# Side-chain replacements in a minibinder for glycosyltransferase 1 domain containing 1

The surface this binder covers is a patch of strands, flanked by helix and loops, on glycosyltransferase 1 domain containing 1 from Boreoeutheria. The target sequence may represent a single domain of the protein. The binder is a 71-residue chain with three helices. Every structure and binding verdict here comes from computation, and none from experiment.

Target sequence: MRLLFLAVLRPHTGNAVTAQRVRDHLEAEGHVCLLKDASDFAGPADVAHLIRVEAVQAALALHLCRAGQLLQGHGIPFGVIFGGTDLNEDVHQGDKHLVMGKVLEEARFAVAFTESMRAAAGLQWPQAKGKIYVQGQEKTVWWMLPGIPEHR

Starting binder sequence: DEEEDRRFFREYNRGYNETQAIKDPEKRREAYRAIAEMLERVAEESSDPFRKMFARVLARIVRELERRVGQ

Co-folded model of the target and the binder:
Amino acid sequence: MRLLFLAVLRPHTGNAVTAQRVRDHLEAEGHVCLLKDASDFAGPADVAHLIRVEAVQAALALHLCRAGQLLQGHGIPFGVIFGGTDLNEDVHQGDKHLVMGKVLEEARFAVAFTESMRAAAGLQWPQAKGKIYVQGQEKTVWWMLPGIPEHR
Amino acid sequence: DEEEDRRFFREYNRGYNETQAIKDPEKRREAYRAIAEMLERVAEESSDPFRKMFARVLARIVRELERRVGQ
Repeated sequence: MRLLFLAVLRPHTGNAVTAQRVRDHLEAEGHVCLLKDASDFAGPADVAHLIRVEAVQAALALHLCRAGQLLQGHGIPFGVIFGGTDLNEDVHQGDKHLVMGKVLEEARFAVAFTESMRAAAGLQWPQAKGKIYVQGQEKTVWWMLPGIPEHR
Repeated sequence: DEEEDRRFFREYNRGYNETQAIKDPEKRREAYRAIAEMLERVAEESSDPFRKMFARVLARIVRELERRVGQ
């Protein structure tokens, strides 16, 4: 399957490392994963062009607000991954809270890295709770995956 | 469909949460293995290419978690 994966790809950030790990798992299953920096897109129209040109069949976004909103309205299935600052910061701004709620409504699933994050998201968007799942890491596995710095 | 997705996520979340409470390494590995096998069945039986994709990827991740128990 040809997938578009949008994430904010600042070097040496936890989200950039997570995005690379997810891409590695997708490619290990034989998919083509186009990992792109969400900050390189001015809006949904630029994403629509990329979807057409690259024959994208489905998508993923890391960070509901910064990346997830770019995936809406293209008629392809997509999933989202909470980035942390969407739940910790953006949720407190009314317009961003509304945008993230609409993203969750269209998304096929949402990933939280902890049960605490899933519970917090479920309180903010109760109708989306049924599509939020936890993908945690064994502490020892986190630092064995390619591109993840060893710590803790 | 949407109901099938919802049932799938409910089953996965239950299994994952139960696994976090298991301290015995061998039983914890068995629990992860059971989750991965369920995900592999979902991937094999589903006619939805998108559900097949994320179930297989998630199963691969869970198999890695299984291998890392006790290390």

At the outset, binder helix 3 runs from the target's P77 and F109, past its H25 and E29, to the loop around its E138. Helix 1 lies along target residues I132 to G136, and helix 2 reaches E138. Each round modifies the template, meaning the best design so far, and is judged against it.

## Round 1: E64->D

The predicted binding call for E64->D is no change. In binder helix 3, E64 only grazes target V141, and the shorter aspartate only grazes target H25. Binder R6 also comes near the like-charged target K131. Neither acid has a firm partner, which may explain the indifference, and the template keeps E64.

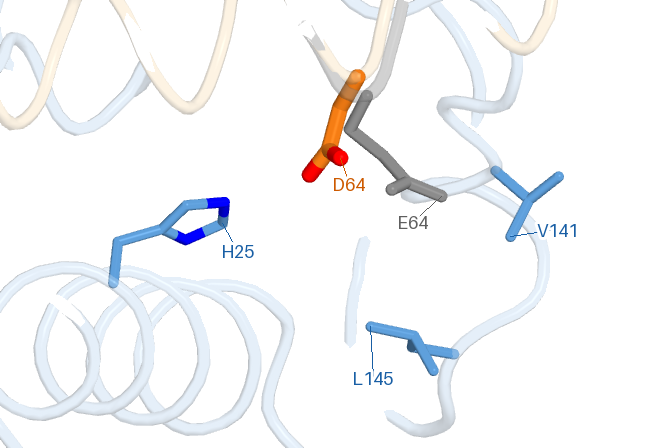
E64->D near target H25, V141 and L145, with the old side chain gray, the new one orange and target residues blue. In every panel, a dashed line is a polar contact in that particular model; the discussion ignores those that don't recur across predictions.

## Round 2: F50->L

Relative to the template, F50->L makes a far poorer predicted binder. Near the start of helix 3, F50 packs against target A58, P77, F78, R108 and F109. Leucine loses A58 and F78, and farther along the helix V57 leaves target E29 and L65 leaves target Q137. The smaller side chain probably underfills a site suited to a broad, flat ring. F50 stays.

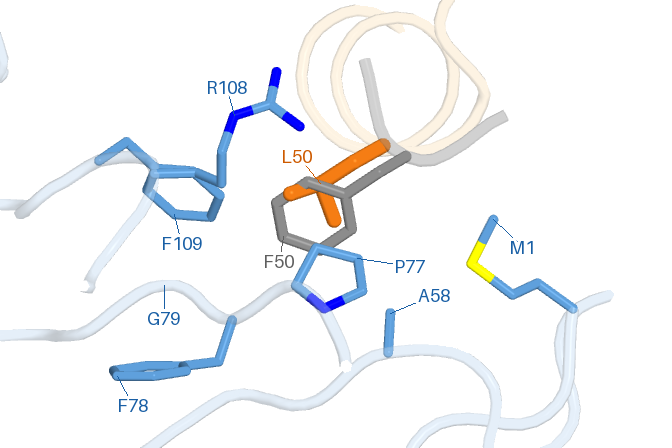
F50->L among target A58, P77, F78, R108 and F109.

## Round 3: F50->Y

When F50->Y is modeled, the complex is destabilized. Tyrosine preserves the ring's packing and adds hydrogen bonds to the backbone of target A59 and G79. Elsewhere, binder Y32 loses its hydrogen bond to target E138, and L65 loses target Q137. One reading is that accommodating a hydroxyl in this largely nonpolar site costs more than the new bonds repay. The template is unchanged.

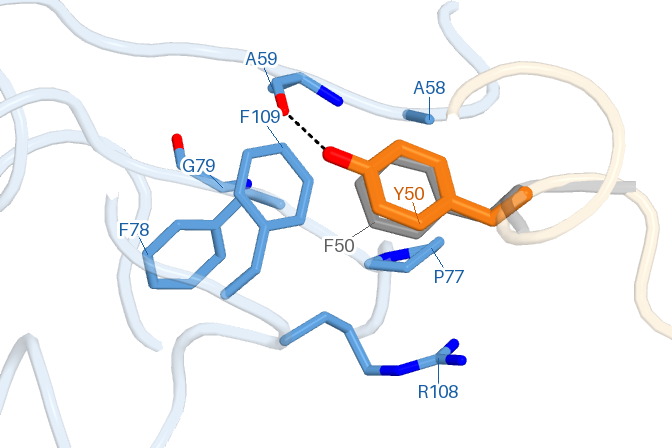
F50->Y with target A58, A59, P77, F78 and G79.

## Round 4: F50->H

For F50->H, the computed call is far worse. The model cannot place this variant reliably, so histidine's contacts cannot be compared with those of phenylalanine. Its smaller, more polar ring is plausibly a poor match for the surface around target P77 and F78. The replacement is dropped.

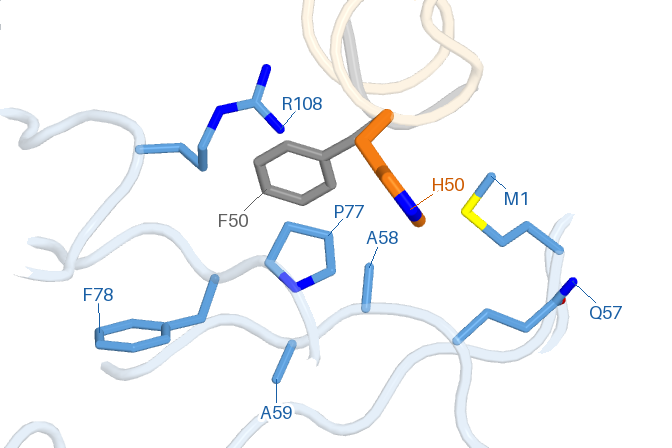
F50->H near target A58, P77, F78 and R108.

## Round 5: F50->E

If F50->E is engineered into this binder, the target is expected to find it a far looser partner. Again no dependable pose emerges. Glutamate removes the ring and brings a charge that is costly to bury, and nearby target R108 evidently offers no rescue. The variants together suggest that this site needs both aromatic bulk and a nonpolar edge, and F50 remains.

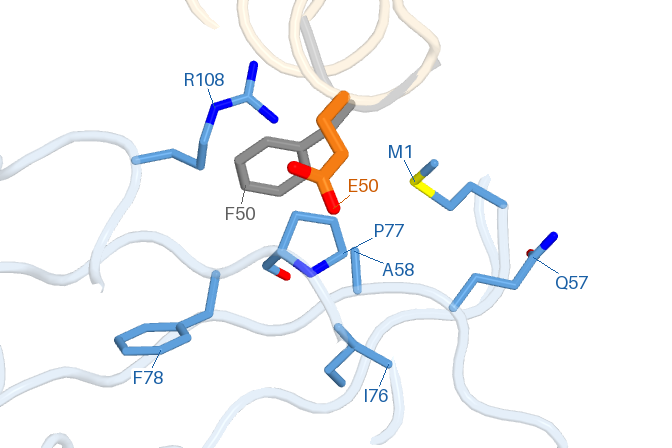
F50->E, laid onto the template's pose, near target A58, P77, F78 and R108.

## Round 6: R68->N

Should R68->N be adopted, the target is predicted to be held about equally tightly. At the end of helix 3, arginine rests against target V141, whereas asparagine finds no lasting partner. That peripheral contact appears to be worth little. The template retains R68.

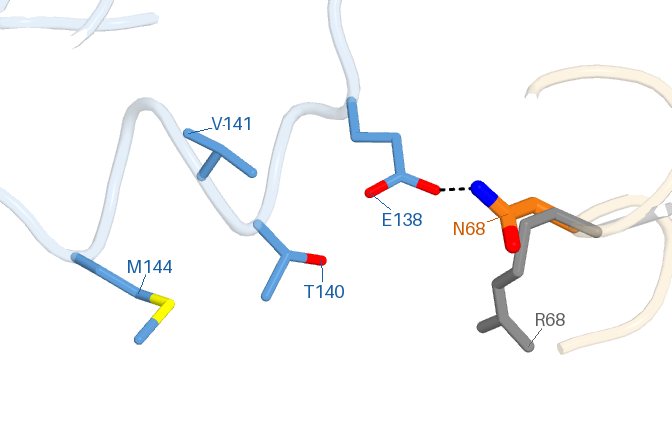
R68->N near target E138, T140 and V141.

## Round 7: F54->W

The predicted binding call for F54->W is a gain. From helix 3, phenylalanine reaches only target F109. Tryptophan keeps that contact, extends to target L60, Y133 and W143, and hydrogen-bonds to Y133. Its larger ring system seems to fill hydrophobic space left vacant before, while supplying an NH donor. Although binder F9 loses target K131 and M53 loses target L26, the W54 design becomes the template.

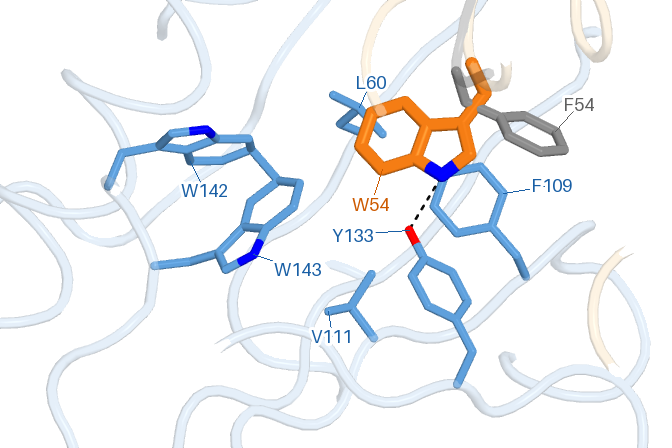
F54->W among target L60, F109, V111, Y133 and W143.

## Round 8: L65->N

Relative to the template, L65->N makes a better predicted binder. In the W54 design, this helix 3 leucine packs against target V141. Asparagine instead lies against target Q137 and hydrogen-bonds to the backbone of G136 and E138. A small amide likely suits this loop because it can pair with backbone groups that leucine cannot satisfy.

Around it, binder Y32 and R68 gain packing on target E138, and L58 on target Q135, while binder N17 loses a hydrogen bond to target E115. N65 is carried forward.

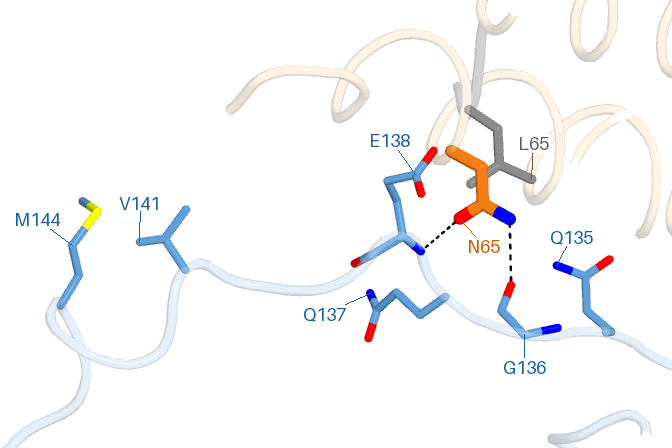
L65->N beside target G136, Q137, E138 and V141.

## Round 9: R60->A and R68->K

When R60->A and R68->K are modeled together, the complex is essentially unaffected. Binder R60 packs against target H25 and A28 and forms a salt bridge with E29; alanine merely brushes H25 and E29. Further down helix 3, lysine keeps R68's packing on target E138 but loses Q137 and a hydrogen bond to T140. These contacts look dispensable, perhaps because water competes for them, although the separate effects are unresolved. Both arginines stay.

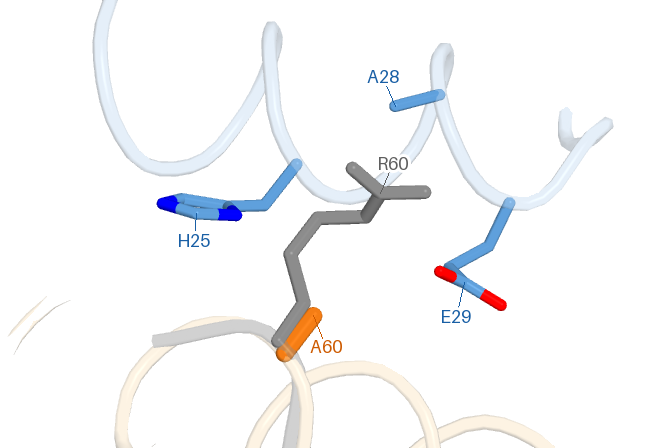
R60->A opposite target H25, A28 and E29.

## Round 10: R51->F

For R51->F, the computed call is worse. In helix 3, R51 sits close to the like-charged target R108, so removing it might seem helpful, but phenylalanine finds no steady contact. Elsewhere binder N17 hydrogen-bonds to target E115, W54 reaches target V22, and E64 pairs with target R21. The contacts do not explain the loss, and the template keeps R51.

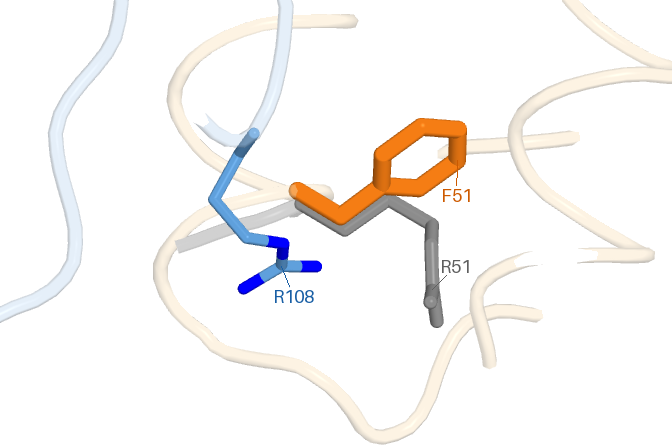
R51->F near target R108.

## Round 11: F9->Y and I61->F

If F9->Y and I61->F are both engineered into this binder, the target is expected to find it a tighter partner. In helix 1, F9 packs against target F109 and Y133. Tyrosine gives up F109, lies along G130 through Y133, and hydrogen-bonds to the backbone of K129 and I132. In helix 3, F61 retains isoleucine's contacts with target H25 and Q135 and extends to R21 and V22.

Binder E64 also gains a salt bridge with target R21, and R68 a hydrogen bond to the backbone of target E138. A hydroxyl beside available backbone and a broader ring against the target helix are both plausible contributors, but neither is tested alone. The pair enters the template.

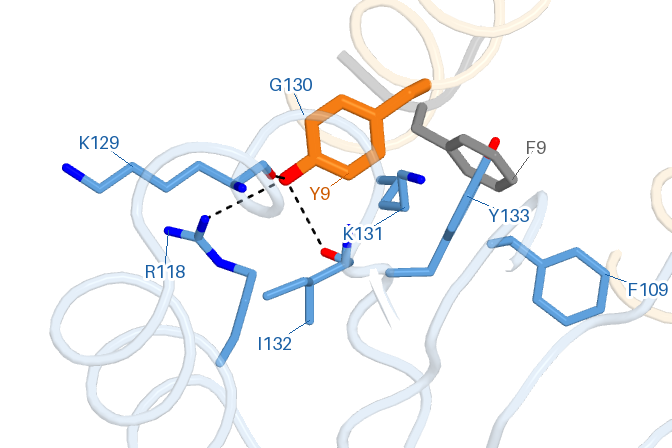
F9->Y beside target F109 and K129 through Y133.

## Round 12: R56->G

Should R56->G be adopted, the predicted hold on the target is about the same. The helix 3 arginine lies against target E29, which glycine scarcely reaches. Meanwhile binder R60 gains a hydrogen bond to the backbone of target A28, and Y9 loses target K131. The R56 side chain appears to add little, but with no gain from removing it, it stays.

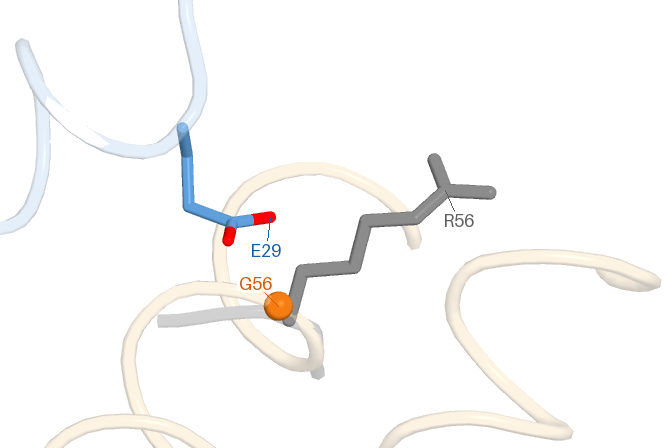
R56->G opposite target E29.

## Round 13: E2->R

The predicted binding call for E2->R is no change. At the beginning of helix 1, neither side chain makes sustained contact with the target. The charge reversal is presumably too remote to matter, and E2 is retained.

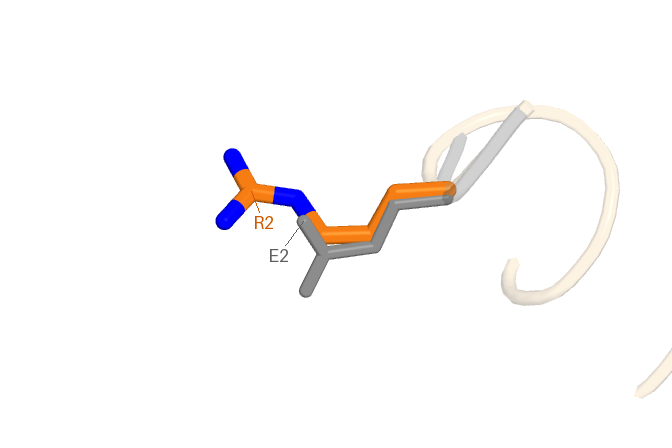
E2->R, with no target residue close enough to be drawn.

## Round 14: N17->L and E40->R

Relative to the template, N17->L with E40->R makes an equivalent predicted binder. In helix 1, leucine turns a glancing contact with target E115 into packing, and binder Y16 picks up target Q135. Position 40, in helix 2, has no steady target contact in either form. Leucine against a charged residue probably offers little hydrophobic reward. Neither replacement is kept.

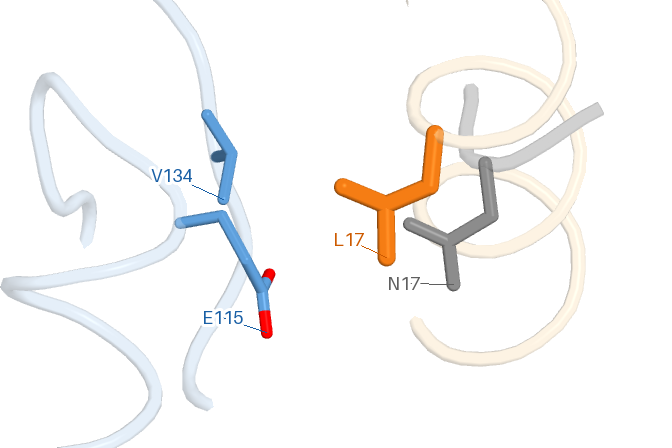
N17->L near target E115 and V134.

## Round 15: E37->R

When E37->R is modeled, the complex is unaffected. This helix 2 position stays clear of the target with either charge, so there is apparently no interaction to win or lose. The template keeps E37.

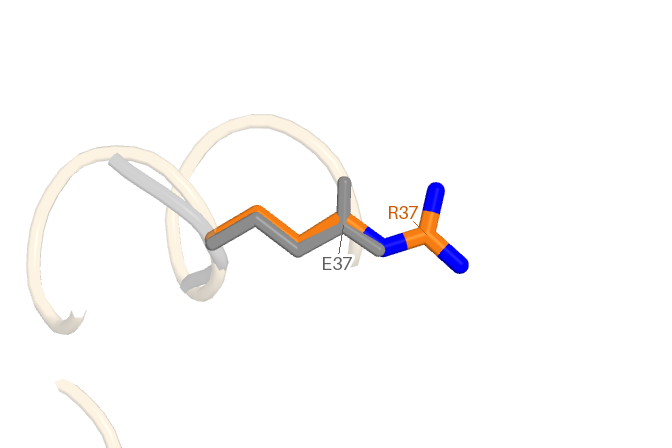
E37->R, too far from the target for any of its residues to be drawn.

## Round 16: M53->R

For M53->R, the computed call is far worse. From helix 3, methionine packs against target M1, L3, L26 and H31. Arginine keeps M1 and H31 but loses both leucines, suggesting that its charged tip cannot occupy the hydrophobic part of the site. Binder V57 takes over from R56 against target E29, and R60 bonds to the backbone of target A28, without making up the deficit. M53 stays.

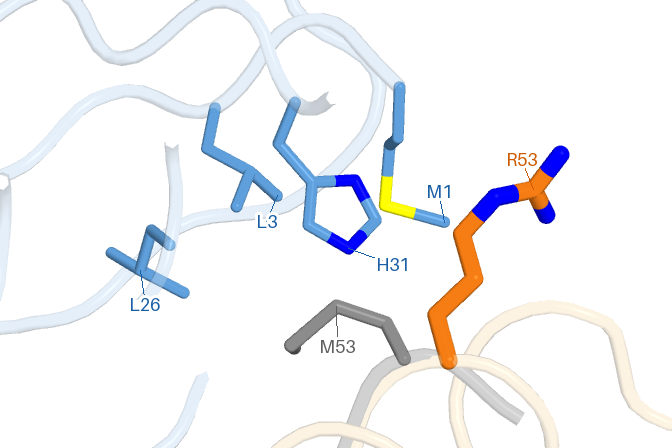
M53->R among target M1, L3, L26 and H31.

## Round 17: Y12->K and R51->K

If Y12->K and R51->K are engineered into this binder, the target is expected to find it an unchanged partner. In helix 1, K12 preserves tyrosine's packing on target Y133 and its hydrogen bond to the V134 backbone, and adds a bond to Q135. K51 has no steady contact, ending the close approach to target R108. Binder R6 gains target G130, while W54 loses target Y133.

Lysine's long stem and polar tip may stand in for tyrosine, though offsetting effects cannot be excluded. Neither replacement is adopted.

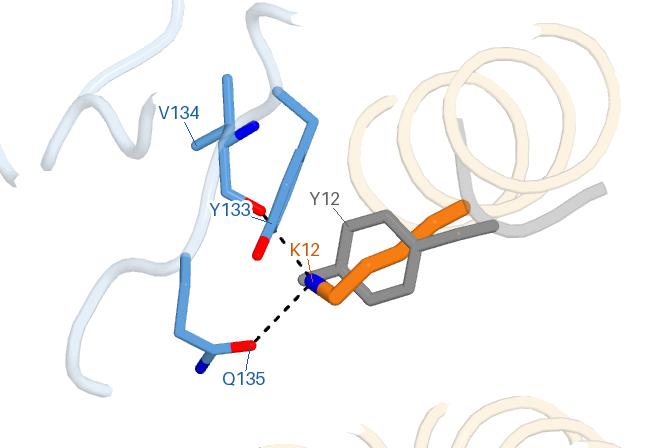
Y12->K beside target Y133, V134 and Q135.

## Round 18: D48->E

Should D48->E be adopted, the target is predicted to be held equally tightly. In the loop before helix 3, either acid forms a salt bridge with target R108, whose flexible side chain can probably absorb the difference in length. D48 remains.

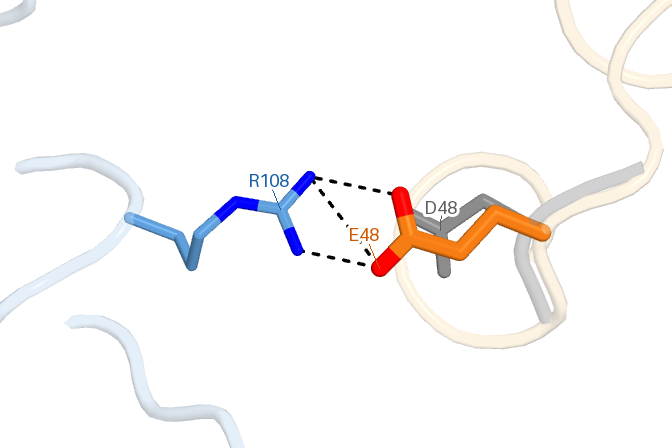
D48->E beside target R108.

## The resulting design

The best design overall is the template from round 11, carrying F9->Y, F54->W, I61->F and L65->N. It is predicted to bind far better than the starting design, and its interface is modeled with confidence.

Final binder sequence: DEEEDRRFYREYNRGYNETQAIKDPEKRREAYRAIAEMLERVAEESSDPFRKMWARVLARFVRENERRVGQ

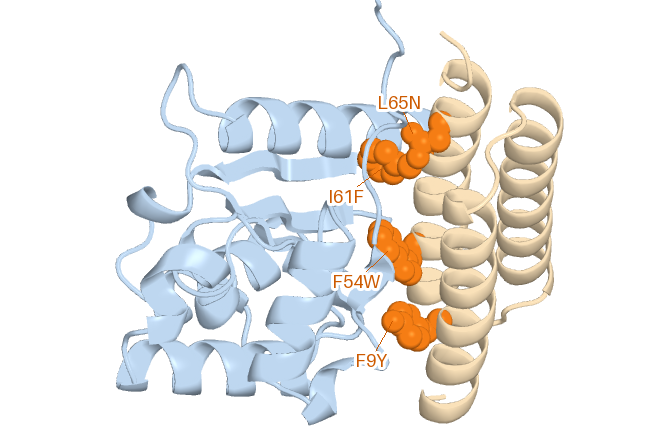
The whole final complex, with the target pale blue, the binder pale orange and side chains that differ from the start as orange spheres.

## What this target wants from a binder

The predictions favor a hydrophobic core on binder helix 3. Position 50 does best with phenylalanine against target A58, P77, F78 and F109. Position 53 favors methionine, an uncharged chain that reaches target L3 and L26. Position 54 rewards tryptophan, which in the final model covers target F109, V111 and Y133.

Beside this core, the predictions favor polar groups that meet target backbone, most clearly asparagine at 65 against G136 and E138. Tyrosine at 9, bonding to target K129 and I132, and phenylalanine at 61, against the target helix from R21 to H25, are supported as a pair.

The replacements to avoid, on these predictions, are smaller or more polar side chains at 50, even tyrosine, along with arginine at 53 and phenylalanine at 51. Binder positions 2, 12, 17, 37, 40, 48, 56, 60, 64 and 68 tolerate the changes tried, some only in combination, but yield no predicted gain.